A minibinder against a Parcubacteria M23B peptidase

The target was peptidase M23B from the Parcubacteria group, possibly a single domain of the protein. Its site combined a patch of strands with neighbouring loops, offering several aromatic side chains with charged ones around them. The starting binder, 79 residues long, met this surface with its helices and loops. All structures and binding effects described here were computed, not measured.

Target sequence: MRKIGPFLTAISPHSHKGPFRWAIDFLVPDGTIVLAAENGKVIELKENSNKWGASPKFRDLLNFVTVQHKDGEYSQYCHLSKLSVSNAGLRIGSLVKKGQTIATVGKTGWTDRDHLHFIVFRGDADPKNSFGFKSLRVKFE

Starting binder: QSANLNLETKVELILAVILEMENPKYKFDFYQMGGKFGKKLGEAADEFKKMSIKELKEFFKENGIDYEKEMKEFKEELQ

A model of the two together, with the target as the first chain:
């Protein structure tokens, strides 16, 4: 694993353990441009919130985008600015390329600081309503 | 709404829940994702937290899974 430019990253000893142990917090200012980590398709998003707070009651006010990649892999980009996915010209079903602008960072949801919360995971490929989740270790080049 | 989780995912969530119950220095956040995936994981963890440790360990026996081995490996990954 190598550093990504001047960004501070964190694997929180408390919140990034267990099922989400490979999640990465990029400690960057609000307004920072978010780029797609890999080629994929936008399959889910919420971007209508501008509310945040340091308590669980803000959980459902999180803005995020989920990108589906090959081989049952997904990435999710959390704590996004209101409408920033649409402002990047994207909607559910949009194809994105690695390095393409997909959003901007903004405090939304359960948070107390400027950051991008980034999760790569494998979903279950079973089409019969079976749900699988496996957090994946991210390697940077 | 009820999680139709695959076995591997259930194992990992239940190990985390048991560890949190047995050792209060472990605190996991099961709601770190938005959307359908995040909701399913969080709600499943909440349901498991309503069960006793004995009931949760019976899950492993019912599925032919060696709880002691899995918990040992789970803890090693946390270090």

Each round made replacements in the best design so far, the template, and was judged against it.

In round 1, with G34P in the binder, affinity was predicted to rise. The glycine, in the loop before helix 2, had offered only a backbone hydrogen bond to target Q76. Proline kept that bond and set its ring against target L62, F64, Q76 and C78. It probably filled a largely nonpolar recess, and may also have stiffened the loop. G34P entered the template.

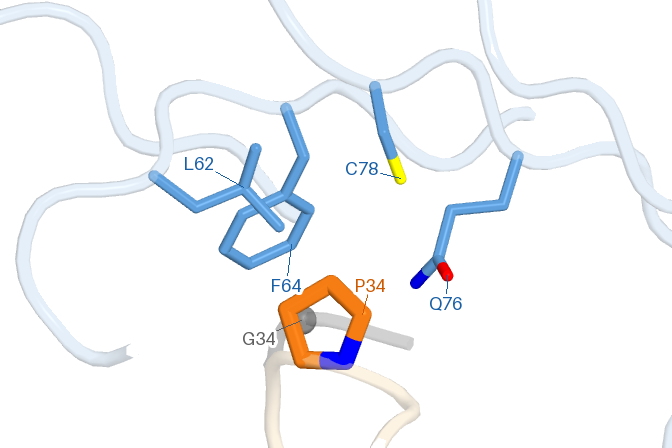
G34P beside target L62, F64, Q76 and C78, with the old side chain gray, the new one orange and target residues blue. Here and below, any dashes link polar atoms that lie close in one sampled model; a bond that most other predictions lack is treated as absent in the text.

For the binder carrying E8R/D29T in round 2, the modelled association was strongly disfavored. E8, on helix 1, had formed a salt bridge with target R122 and lain against K134, whereas arginine found no stable partner. Loop residue D29 had paired with target R59, and threonine only grazed F20. Both replacements took an acid away from a basic patch, so either could have been costly. The template was unchanged.

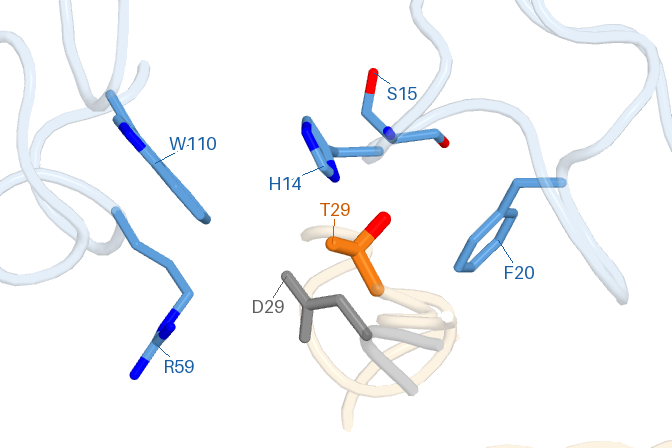
D29T with target H14, S15, F20, R59 and W110.

Relative to the template, Y31D/L78Q in round 3 was predicted to favor complex formation. Loop residue Y31 had hardly reached target R59, while the aspartate hydrogen bonded to it through its own backbone. Near the binder's C terminus, L78 had rested on target R21, and glutamine instead bonded to the backbone of G18. Polar groups seemed to suit these edges, though the credit could not be divided. Both were carried forward.

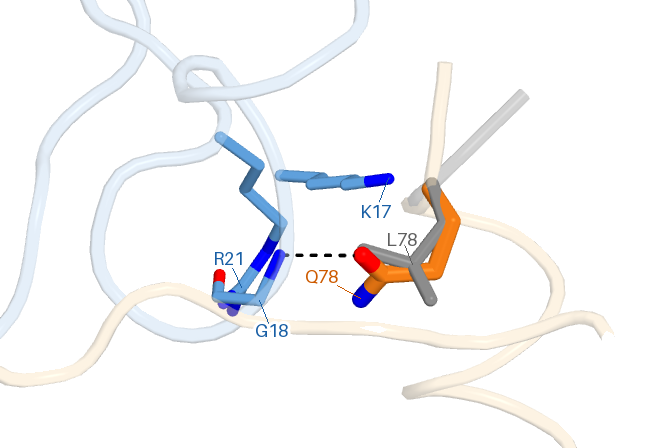
L78Q with target K17, G18 and R21.

The computed verdict on K27R/E77K in round 4 was much worse binding. Binder loop position 27 only brushed the target with either side chain. E77, on helix 4, had lain against target R21 and W22 and formed a salt bridge with R21. Lysine put a positive charge beside that arginine, making repulsion the likelier culprit, although it was not tested alone. The pair was dropped.

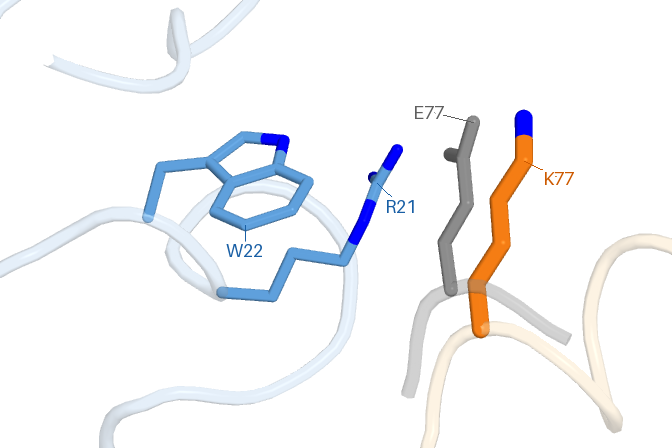
E77K with target R21 and W22.

With M33F/E77Q in round 5, affinity was expected to fall sharply. Binder loop residue M33 had nestled among target F20, Q76, F121 and F133. Phenylalanine kept these neighbours and added I119, but a rigid ring may have fitted less comfortably than a flexible chain. Glutamine at 77 lost the salt bridge and scarcely met target R21, which could also explain the decline. Neither was kept.

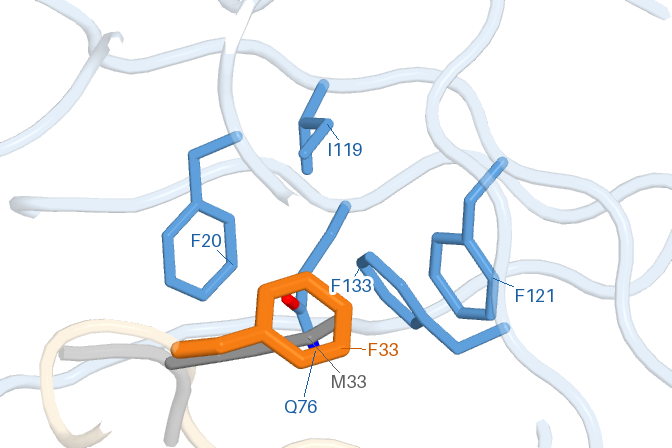
M33F with target F20, Q76, I119, F121 and F133.

For N4R/F74E in round 6, the predicted association was less favorable than the template's. Near the binder's N terminus, arginine preserved the backbone pairing of N4 with target F131, while exchanging a hydrogen bond to S130 for one to the P127 backbone. On helix 4, F74 had covered target G18 and R21, and glutamate traded that cover for a salt bridge with R21. An exposed ion pair may have been poor compensation for an aromatic surface. The template stood.

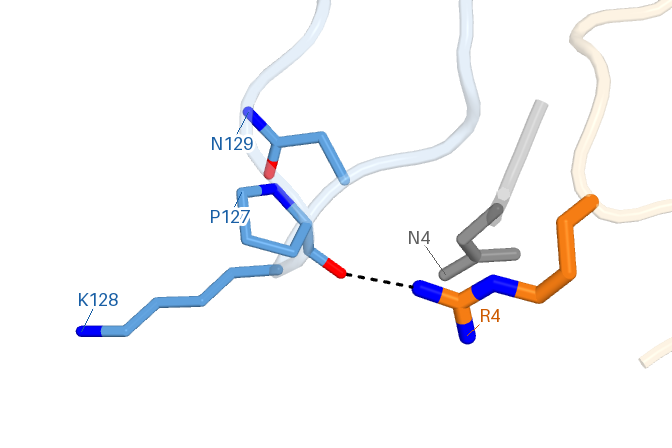
N4R with target P127, K128 and N129.

L13Q, in round 7, appeared in the model to disfavor complex formation heavily. The leucine, on helix 1, had touched target P19. Glutamine instead met G132 and hydrogen bonded to the F133 backbone, while binder T9 lost contact with target F131. Drawing a polar amide out of water into these greasy surroundings probably cost more than the bond returned. Leucine stayed.

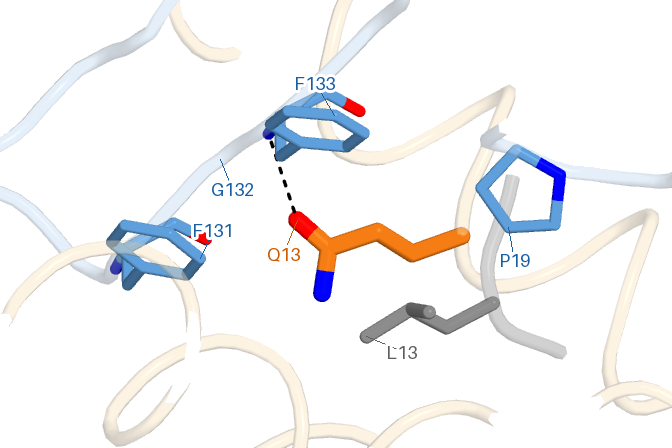
L13Q with target P19, F131, G132 and F133.

For E8R/Q78K in round 8, the prediction was markedly weaker binding. Arginine at binder position 8 still touched target K134 but gave up the salt bridge with R122. Lysine at 78 lost the hydrogen bond to the target G18 backbone and found nothing lasting in its place. Positive charge again seemed ill suited to these basic surroundings, though E8R had once more come with a companion. Both were discarded.

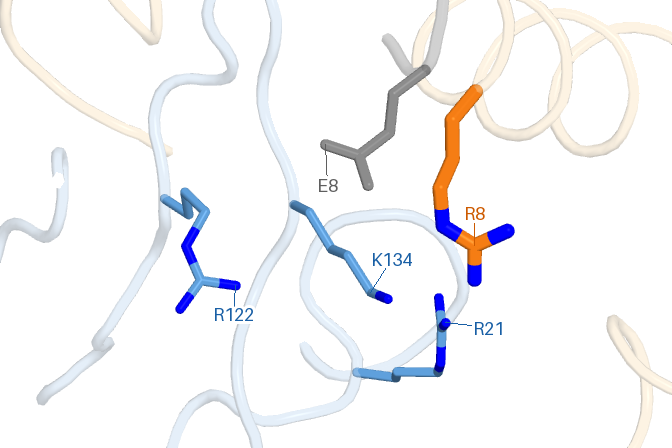
E8R with target R21, R122 and K134.

With F30H in round 9, affinity was predicted to increase. The binder's phenylalanine had leaned on target P19, whereas histidine lay against W110. Nearby, binder F28 gained contact with target P19 and F20, and binder A16 with target G18. The smaller, more polar ring may have let the loop settle differently, with its neighbour taking over at P19. F30H joined the template.

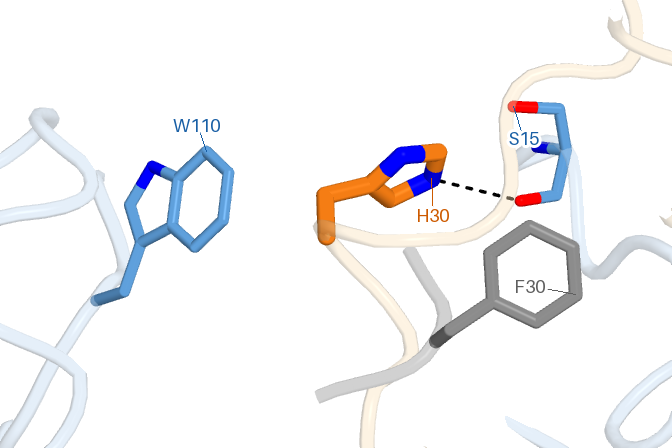
F30H with target S15 and W110, the old binder laid onto the new pose.

For the binder carrying M33I/Q78L in round 10, the computed association was far less favorable. Isoleucine at 33 kept target F20 and F133 and gained I119, but lost Q76 and F121, perhaps because a short, branched chain could not span the pocket. Leucine at 78 still touched target R21 but could not hydrogen bond to G18. Either loss might have mattered, and the template was retained.

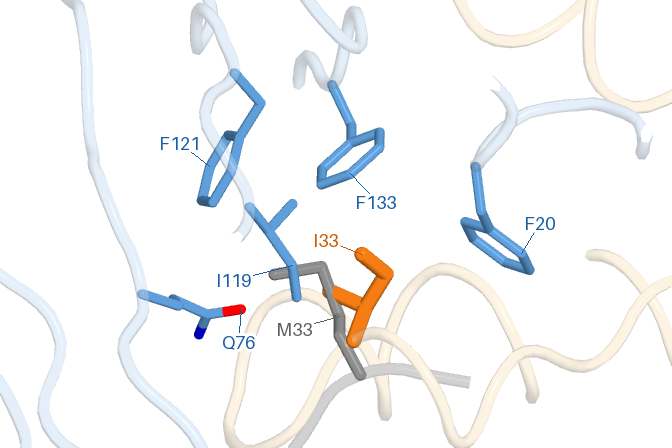
M33I with target F20, Q76, I119, F121 and F133.

Against the template, P34G in round 11 was predicted to disfavor the complex strongly. Glycine retained the backbone hydrogen bond to target Q76 but vacated the recess formed with L62, F64 and C78. Mirroring round 1, this pointed to the proline ring, through its fit or its rigidity, as the source of the advantage. Proline remained.

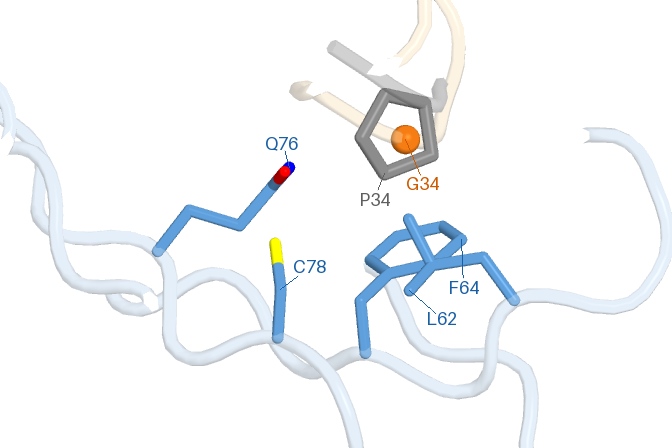
P34G with target L62, F64, Q76 and C78.

The modelled verdict on K36R in round 12 was essentially no change in binding. K36, on helix 2, had touched target E44 and A125 and bonded to E44 through its backbone. Arginine kept all this, adding a salt bridge with E44 and a hydrogen bond to the I43 backbone. Competition from water may have left these additions worth little. The template kept lysine.

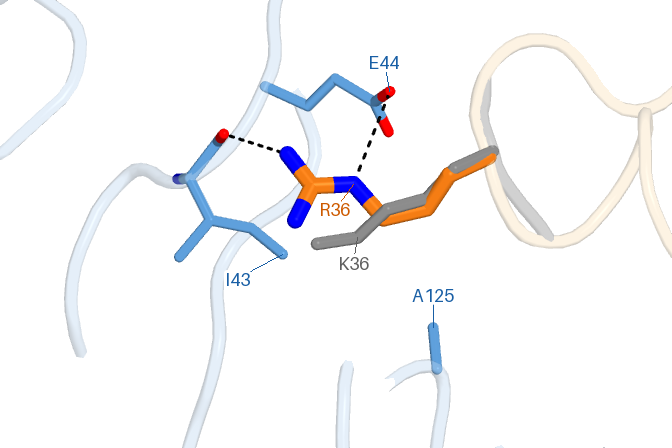
K36R with target I43, E44 and A125.

With K27W in round 13, predicted affinity dropped steeply. The binder's lysine had only skimmed target K17, while tryptophan reached W110, and no contact elsewhere was lost. The contacts did not explain this result. K27W was set aside.

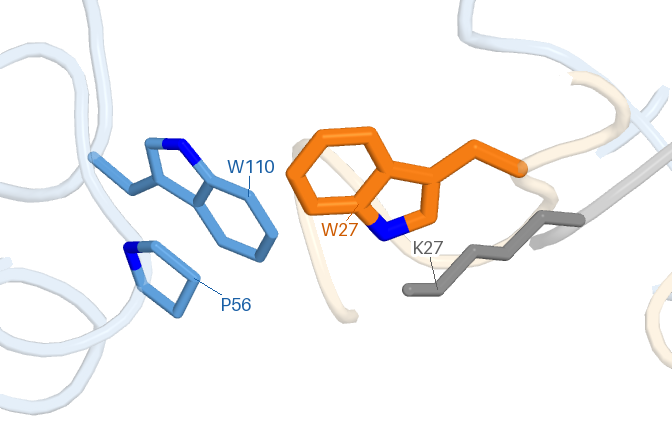
K27W with target P56 and W110.

For D31E in round 14, the expected association was on par with the template's. In this template, binder D31 lay against target H16 and F20 and hydrogen bonded to the K17 backbone. The longer glutamate instead formed a salt bridge with target R59, apparently an even exchange. Aspartate was retained.

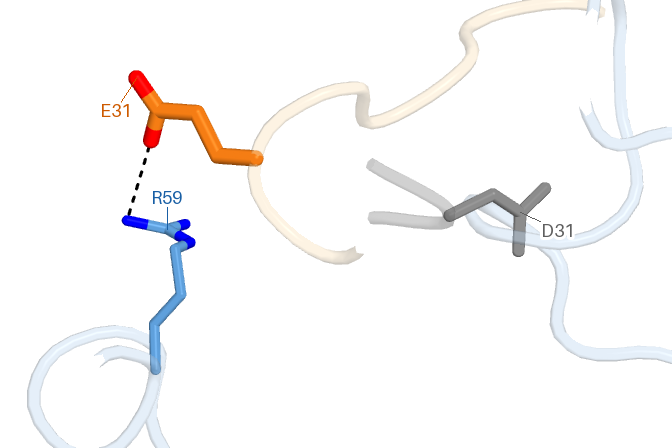
D31E with target R59, the old binder laid onto the new pose.

L13Y/F37Y, in round 15, was computed to disfavor complex formation severely. Tyrosine at binder position 13 made firmer contact with target P19 than leucine had. On helix 2, F37 had been enclosed by target Y74, F121, G123, D124, A125, F131 and F133, but tyrosine kept only A125 and F131. Its hydroxyl may have been hard to accommodate, though the extra bulk at 13 could also have hurt. Neither went forward.

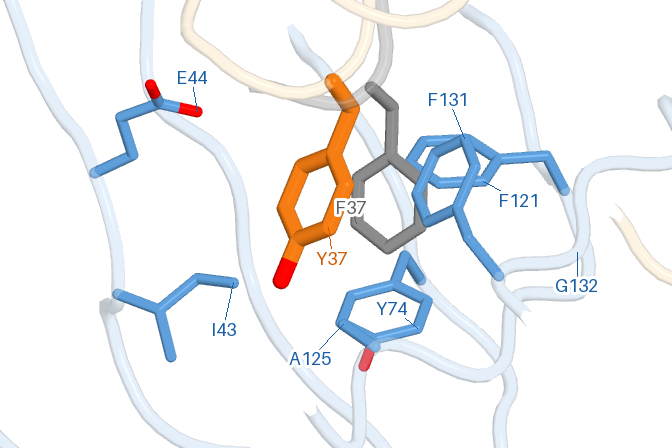
F37Y with target I43, E44, Y74, F121, A125, F131 and G132.

For A16L in round 16, the predicted verdict was far poorer binding. The alanine, on helix 1, had sat against target G18. Leucine met K17 instead, and binder F28 lost its hold on target K17 and P19. The larger side chain probably crowded a close approach to this target loop. Alanine stayed.

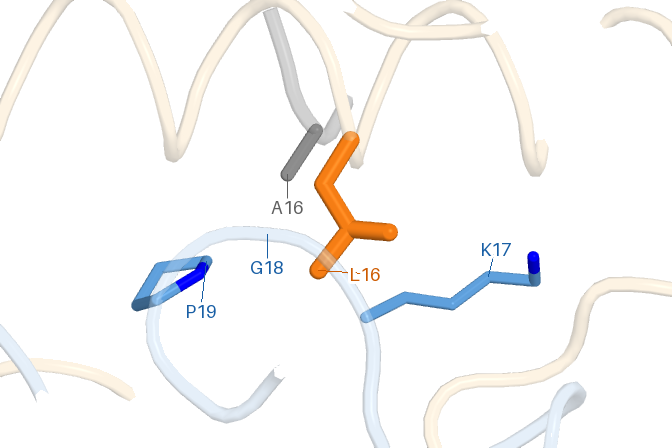
A16L with target K17, G18 and P19.

With N6H/F37Y in round 17, affinity was expected to fall a long way. Histidine, just ahead of helix 1, kept the backbone pairing with target F131 and added hydrogen bonds to D124 and S130. Tyrosine at 37 this time stayed in the pocket and bonded to the target D124 backbone, but lost A125 and F133, while binder E8 parted from target R122 and K134. Suspicion fell on F37Y, shared with round 15, though it was never tried alone. The pair was not adopted.

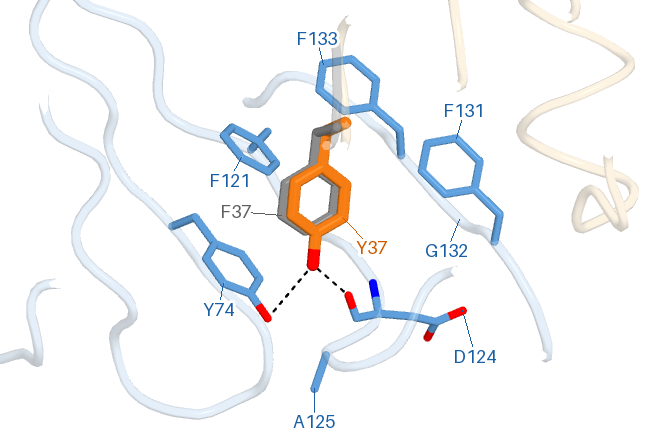
F37Y with target Y74, F121, D124, A125, F131, G132 and F133.

The best design overall was the template from round 9, carrying F30H/Y31D/G34P/L78Q. Its interface was modelled with confidence, and it was predicted to bind far better than the starting design.

Final binder: QSANLNLETKVELILAVILEMENPKYKFDHDQMPGKFGKKLGEAADEFKKMSIKELKEFFKENGIDYEKEMKEFKEEQQ

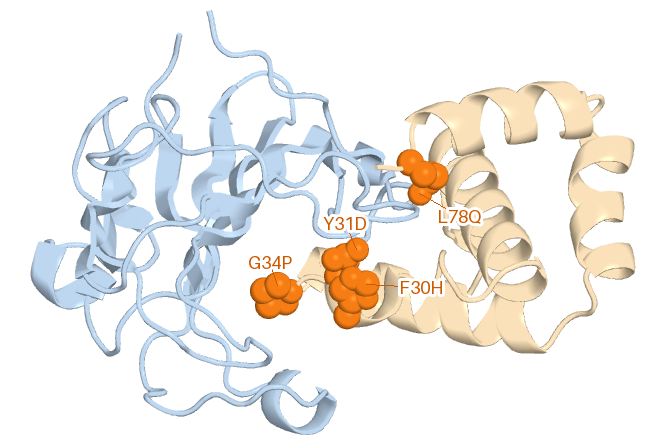
The whole final complex, with the target pale blue, the binder pale orange and side chains that differ from the start as orange spheres.

The predictions favored a binder with a snug nonpolar core. Proline at 34, against target L62, F64, Q76 and C78, had the clearest support. M33, F37 and L41 covered the aromatic patch around target F20, F121, F131 and F133, and every design that changed 33 or 37 fared much worse, although always with another replacement present. Binder positions 4 and 6 paired with the target F131 backbone. Along the target loop from K17 to R21, the models preferred a small residue at binder position 16 and leucine nearby at 13, with F28 and F74 providing aromatic cover.

Around that core, the predictions favored histidine at 30, either acid at 31, lysine or arginine at 36 and, more tentatively, glutamine at 78. They also pointed to keeping the binder's acids at 8, 29 and 77, which had paired with target R122, R59 and R21. The things to avoid were positive charge facing those arginines, bulk at binder positions 16 and 27, and added hydrogen bonds or salt bridges bought at the expense of a close nonpolar fit.